We began with an 89-residue minibinder against a multi-ubiquitin domain-containing protein from Gammaproteobacteria.

Target sequence: MNKKDYPEGFPLESIDAEGNELKSGDTVKILRIPEWLLNNLDEDAIKIIKNCEGSLMKIYEVDEYGYMWVEKPTLDTEELYESHSFSMEPSNLVKS

Starting design: GEPLVIELVPLSFRFRYPRGRRRDPRDRSPARFVAVARAFTPDGELVGELALSADAEVSPASLRRERRALSRELAERAAEELLEELRRR

The binder's first strand lay alongside a target strand, with binder Leu11, Phe13, Phe15 and Tyr17 pairing backbone to backbone with target Ser87, Ser85, Ser83 and Tyr81. At one end, binder Arg19 reached an acidic stretch around target Asp76. At the other, binder residues 7 to 11 covered a patch including target Trp36, Tyr65, Tyr67 and Trp69. Arginines on the binder's helix met target Glu61 and Glu64.

Every structure and outcome here was a computational prediction, and none was checked by experiment. Each variant was made from the best design so far, which we call the template.

## Variant 1

V34Q/E49D was predicted to be tolerated, with no real gain, so the starting design remained the template. Like the valine, Gln34 on the binder's second strand rested against target Leu41, and it added hydrogen bonds to target Asp42. Binder residue 49 only grazed target Asn40 either way. Extra hydrogen bonds did not guarantee progress.

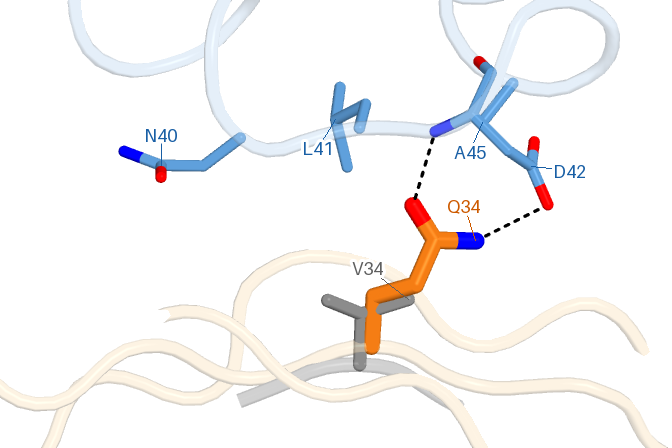
V34Q near target Leu41 and Asp42, with the old side chain gray, the new one orange and target residues blue. In every panel, a dashed line is a polar contact in that particular model; the text goes by what most predictions agree on, which may be fewer bonds.

## Variant 2

R16M/R19K left predicted binding about the same and was not kept. Binder Met16 gave up a salt bridge to target Glu82 but lay against that residue and target Leu80. In the binder's loop, Lys19 preserved the salt bridge to target Asp76, suggesting that either positive side chain could serve there.

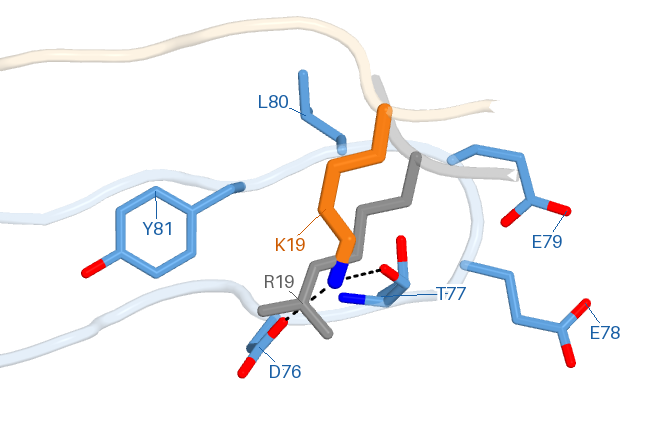
R19K beside target residues Asp76 through Tyr81.

## Variant 3

F40E/R64W/R67S/R68S was predicted to be neutral, and the template stood. The binder lost Phe40's contact with target Pro7 and both helix salt bridges to target Glu61. In exchange, its Trp64 settled against target Tyr60 and Glu71, and its Ser68 hydrogen-bonded to target Glu61. Gains and losses may have cancelled.

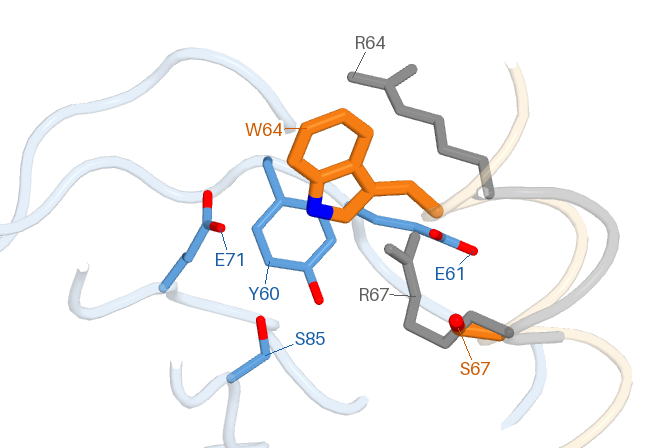
R64W and R67S near target Tyr60, Glu61 and Glu71.

## Variant 4

E7Q/Y17F was predicted to improve binding and became the template. Binder Gln7 stayed against target Phe10 and Tyr65 but lacked the glutamate's hydrogen bond to target Tyr67. Binder Phe17 met target Tyr81 just as the tyrosine had. These contacts did not explain the gain, although shedding a negative charge may have suited so acidic a target.

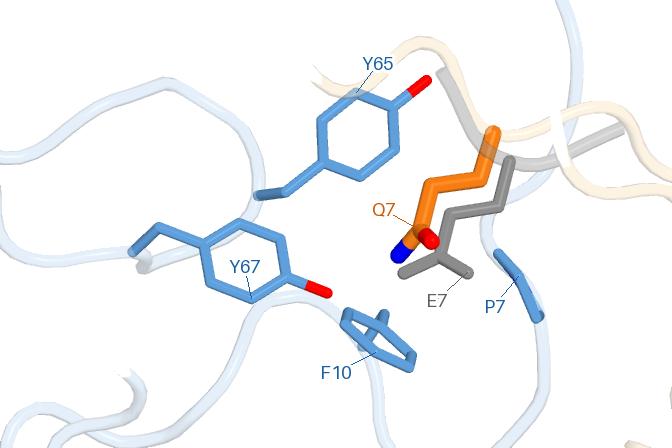
E7Q among target Pro7, Phe10, Tyr65 and Tyr67.

## Variant 5

L8F/V9R/S62H, predicted to be advantageous, was carried forward as the template. Binder Phe8 leaned on target Tyr65, where the leucine had made a backbone hydrogen bond. Binder Arg9 kept the valine's contact with target Tyr67, reached target Trp36 and hydrogen-bonded to target Ser87. Arginine can lie along aromatic rings while donating hydrogen bonds, which plausibly suited this patch. The binder's His62 made no lasting contact, though no mutation was tested alone.

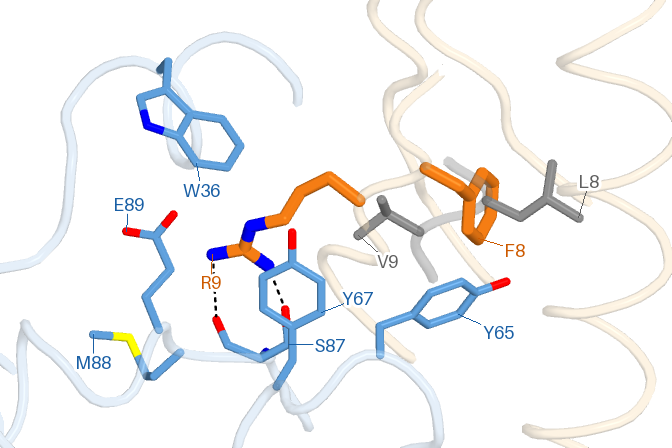
V9R and L8F beside target Trp36, Tyr65, Tyr67 and Ser87.

## Variant 6

F13W/R16E/E49Q was predicted to be severely damaging and was dropped. Binder Glu16 put a negative charge beside target Glu82, turning a salt bridge into a likely repulsion. Binder Trp13 kept its backbone pairing and pressed on target Ser85, while binder Gln49 hardly reached the target. Charge reversal was a plausible cause, but the bulkier ring may also have mattered.

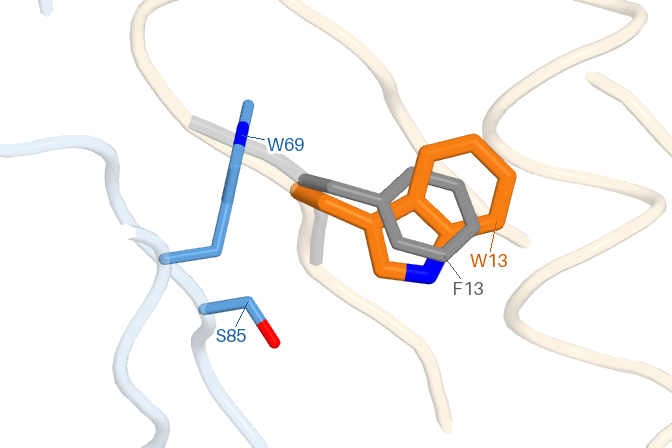
F13W near target Trp69 and Ser85.

## Variant 7

With R9I/E76M, binding was predicted to be impaired, so the template stayed. Binder Ile9 still touched target Trp36 and Tyr67, but its hydrocarbon side chain could not hydrogen-bond to target Ser87. Binder residue 76 was peripheral before and after, making the lost arginine the likelier cause.

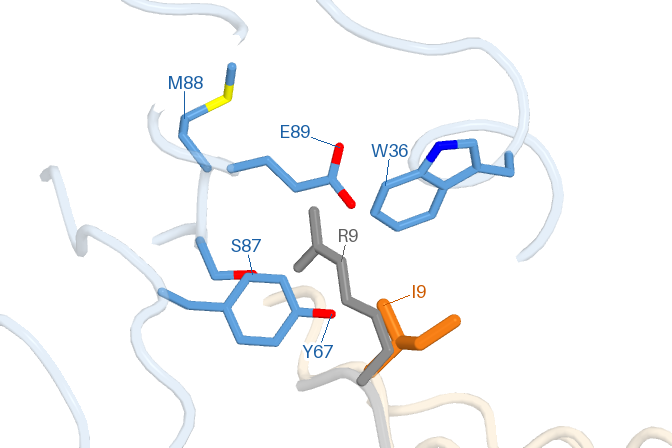
R9I beside target Trp36, Tyr67 and Ser87.

## Variant 8

R14H/R19L/F33W/R38V was predicted to impair binding greatly and went no further. Binder residue 14 lost salt bridges to target Asp42 and Glu82, residue 19 lost its bridge to target Asp76, and residue 38 left target Trp36. Binder Trp33 stayed on target Trp69. Removing three arginines probably cost much of the attraction to this acidic surface.

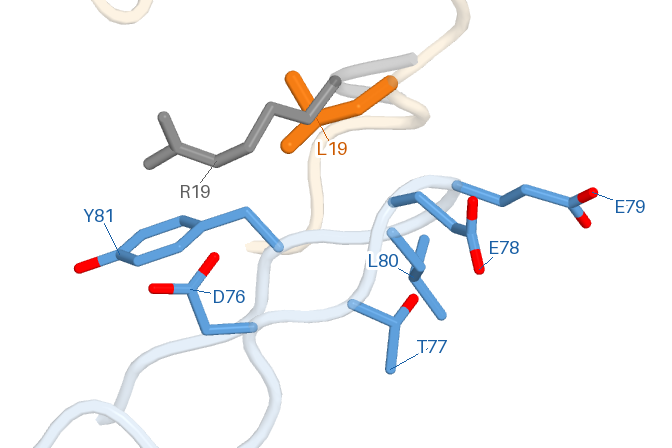
R19L alongside target Asp76, Glu78, Glu79 and Tyr81.

## Variant 9

The prediction for P10W/R67Y was strongly damaging, and the pair was discarded. Binder Pro10 had nestled against target Tyr65, Tyr67 and Trp69; of those rings, the tryptophan kept only Trp69. On the binder's helix, residue 67 lost its salt bridge to target Glu61 and its contact with target Trp69. Binder Phe8 and Phe33 also lost their packing, so the large indole may have unsettled the fit.

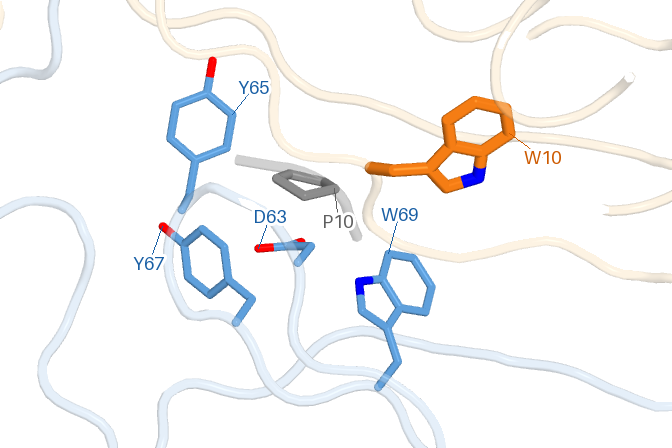
P10W among target Asp63, Tyr65, Tyr67 and Trp69.

## Variant 10

F8L/F17I/R19Y was predicted to be damaging and was set aside. Binder Leu8 and Ile17 retained their predecessors' contacts with target Tyr65 and Tyr81. Binder Tyr19, however, kept only the backbone bond to target Glu79, losing the salt bridge to target Asp76 and the surrounding packing. That again suggested a preference for a long, positive side chain.

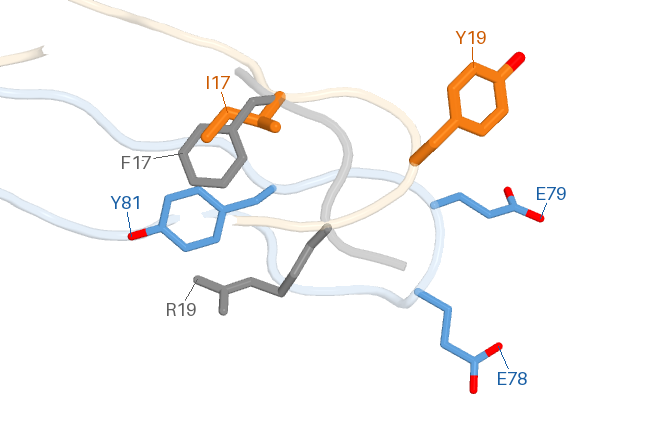
R19Y and F17I near target Glu78, Glu79 and Tyr81, with the old binder overlaid on the new pose.

## Variant 11

Next came F8L/R9I/F15Y/P18E, which was predicted to impair binding and was not adopted. Binder Tyr15 gained a hydrogen bond to target Glu71, and binder residue 18 stayed at the fringe. But the binder's Leu8 scarcely reached target Tyr65, and its Ile9 lacked the bond to target Ser87. Those losses may have outweighed the addition.

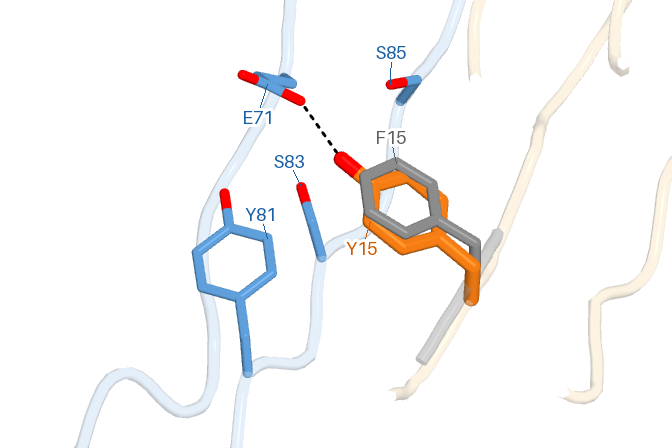
F15Y beside target Glu71, Tyr81 and Ser83.

## Variant 12

F8L/R9G/F13Y was predicted to be highly damaging, leaving the template in place. Binder Leu8 and Gly9 made only glancing contact with the aromatic patch, and binder Pro10 came away from target Tyr65 and Tyr67. Glycine may also have loosened the strand. Binder Tyr13 added contacts with target Trp69 and Ser85, but whether they helped or hurt was unclear.

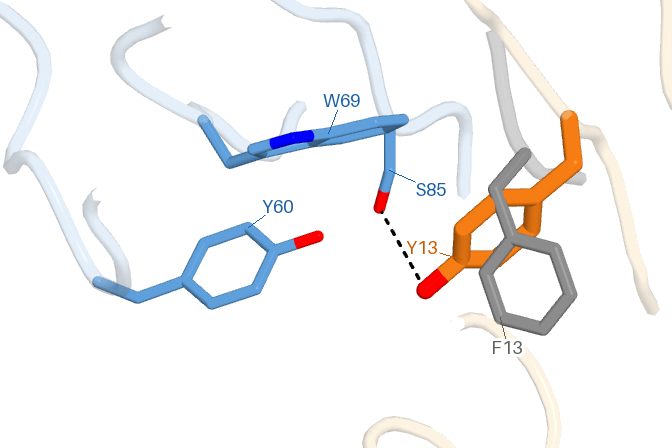
F13Y near target Tyr60, Trp69 and Ser85.

## Variant 13

F13Q/R16V/R64I sharply impaired predicted binding and was rejected. Binder Gln13 kept the pairing with target Ser85 and touched target Trp69. Binder Val16 lost the salt bridge to target Glu82, and binder Ile64 lost hold of target Tyr60. Since variant 2 had given up that bridge without evident cost, the missing ring or helix contact may have mattered more.

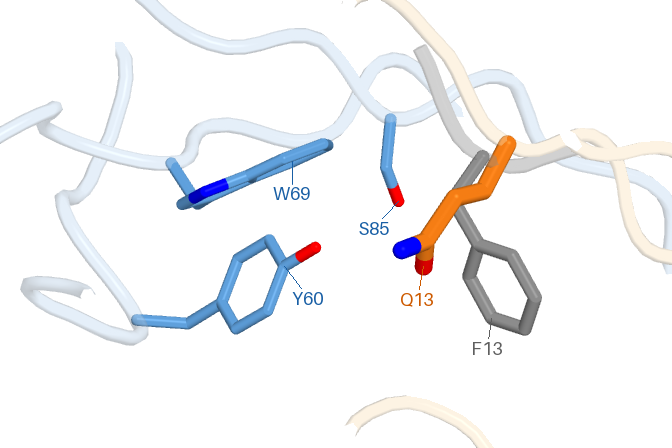
F13Q with target Tyr60, Trp69 and Ser85.

## Variant 14

R64K/A75V was predicted to be damaging, and the template held. Binder Arg64 had rested on target Tyr60 and hydrogen-bonded to its backbone, whereas lysine merely brushed it. Binder Val75 gained contact with target Tyr65, while binder Arg67 left target Trp69. Charge alone may not have sufficed at position 64, or the valine may have nudged the helix.

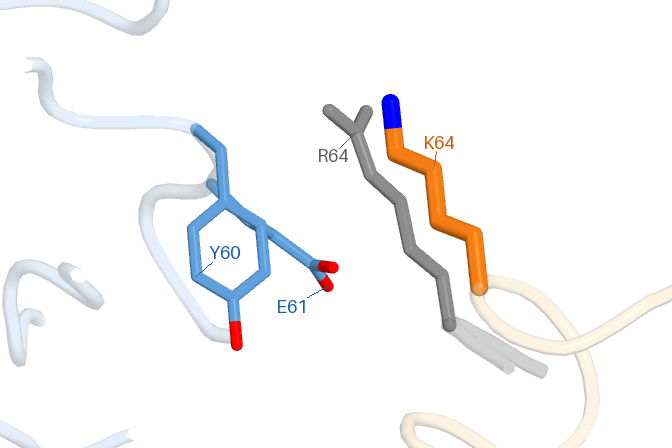
R64K beside target Tyr60 and Glu61.

## Variant 15

I6Y/P18G was predicted to be tolerated but offered no advantage and was not retained. Before and after, binder residue 6 only skimmed target Pro7, and binder residue 18 only skimmed target Glu79 and Leu80. Such marginal positions presumably had little influence.

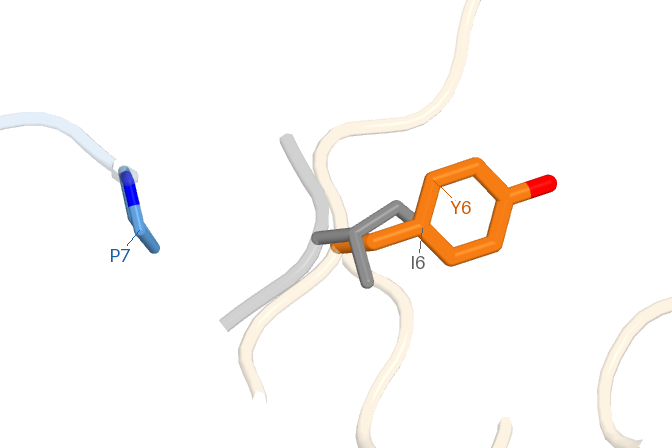
I6Y near target Pro7.

## Variant 16

For F8Y/R9N/R16Y, the prediction was greatly impaired binding, so nothing was carried forward. Binder Tyr8 stayed on target Tyr65. The shorter Asn9 of the binder kept its aromatic neighbours but hydrogen-bonded to target Tyr67 instead of Ser87. Binder Tyr16 lost the salt bridge to target Glu82 and contact with target Leu80. These modest changes did not fully explain so large a drop.

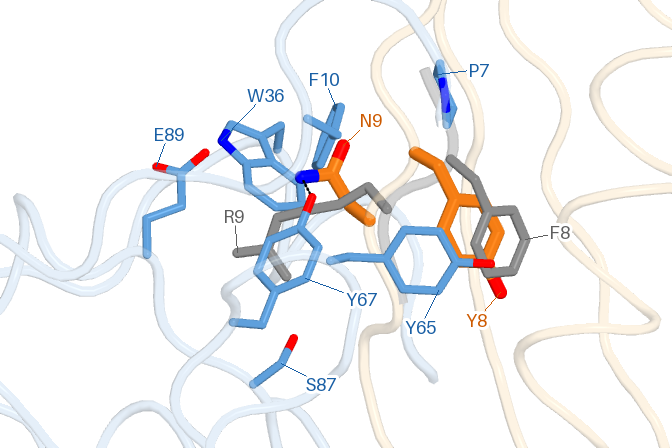
R9N and F8Y among target Trp36, Tyr65, Tyr67 and Ser87.

## Variant 17

L11I/F15H/D27A/E73A was predicted to be advantageous and took over as the template. Binder Ile11 kept target Trp36 and Leu37 as neighbours and exchanged target Asn40 for Leu41, a more hydrophobic partner. Binder His15 traded packing against target Tyr81 and Ser83 for an added hydrogen bond to Ser83. Neither alanine made a stable contact, but removing two acids may have eased long-range repulsion. The credit could not be divided.

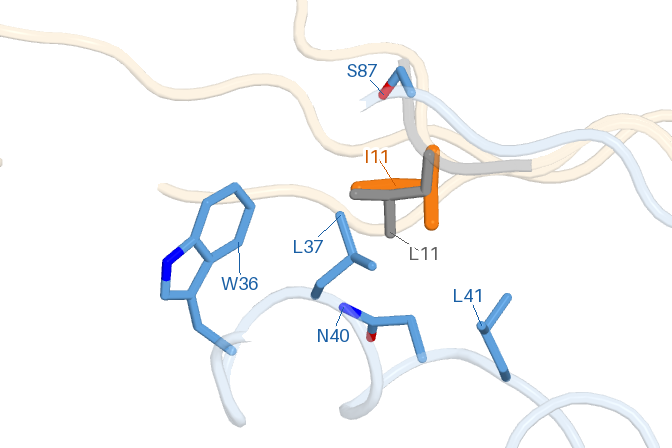
L11I beside target Trp36, Leu37, Asn40 and Leu41.

## Variant 18

P10I/R19K/V34I/R68K was predicted to be tolerated, without displacing the template. Binder Lys19 again held target Asp76, and binder Ile34 stayed on target Leu41. The binder's Lys68 lost the salt bridge to target Glu61, and its Ile10 gave up most of the proline's contacts. Lost proline packing alone was therefore an unlikely explanation for variant 9.

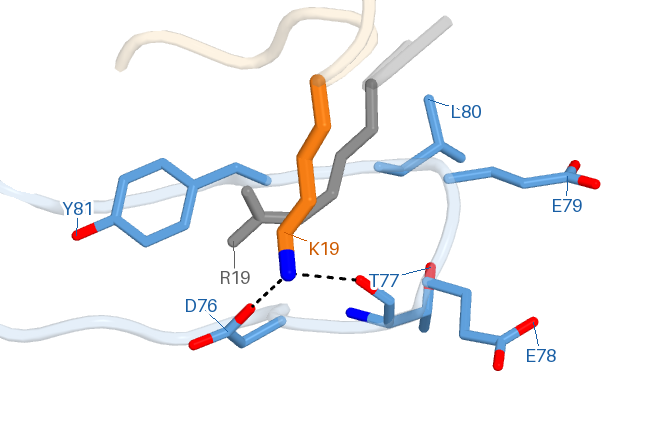
R19K next to target Asp76, Thr77, Glu79 and Tyr81.

## Variant 19

R9K/P18Y/F33R/R64Y was predicted to impair binding and was not kept. Binder Lys9 lay against target Trp36 and Tyr67 without the arginine's hydrogen bonds to target Tyr67 and Ser87. Binder residues 33 and 64 largely withdrew from target Trp69 and Tyr60, respectively. A new contact between binder Tyr18 and target Leu80 apparently did not compensate.

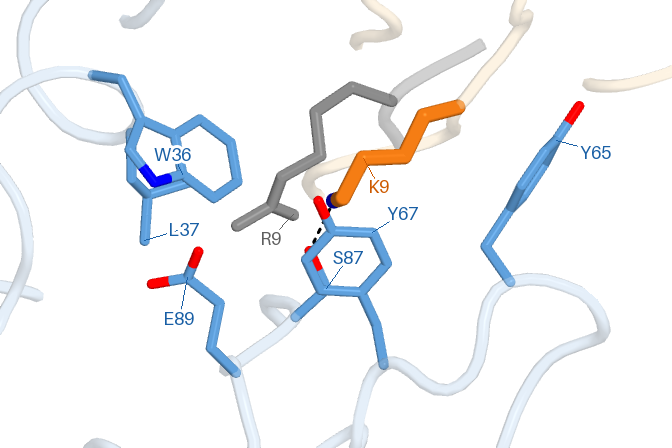
R9K among target Trp36, Tyr65, Tyr67 and Ser87.

## What the predictions favored

The best design overall was variant 17, carrying E7Q/L8F/V9R/L11I/F15H/Y17F/D27A/S62H/E73A. It was predicted to bind far better than the starting design, and its interface was modelled with confidence.

Final design: GEPLVIQFRPISFRHRFPRGRRRDPRARSPARFVAVARAFTPDGELVGELALSADAEVSPAHLRRERRALSRALAERAAEELLEELRRR

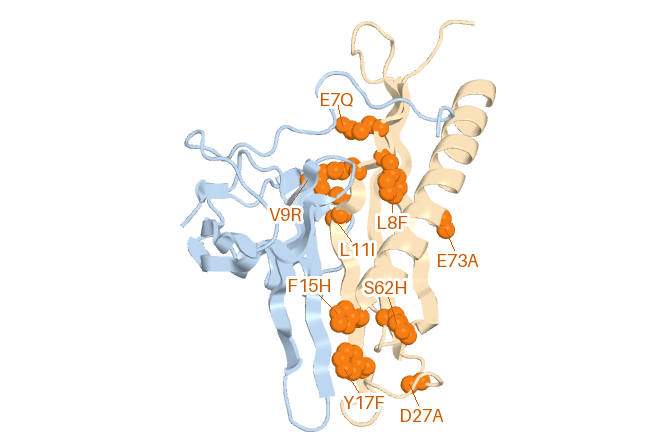
The final complex, with the target pale blue, the binder pale orange and side chains that differ from the start as orange spheres.

Mutations always came in groups, so preferences at single positions remained inferences. The predictions favored a binder that paired its backbone at positions 11, 13, 15, 17 and 19 with the target's stretch from Ser87 to Glu79. Over the target's aromatic patch, they favored binder Phe8, an Arg9 able to reach target Ser87, a compact residue at 10 and an aliphatic one at 11. Farther along, the best binder had phenylalanines at 13 and 17 and a hydrogen-bonding histidine at 15.

Around that strand, the predictions favored fewer acids and well-placed positive charges: binder Arg14 near target Asp42, and arginine or lysine at binder position 19 for target Asp76. Binder Arg64 against target Tyr60 was preferred in later templates, although tryptophan had been tolerated there earlier.

They argued against replacing binder Arg9 or Phe13, removing the charge at 19, putting tryptophan at 10, or placing an acid at 16 opposite target Glu82.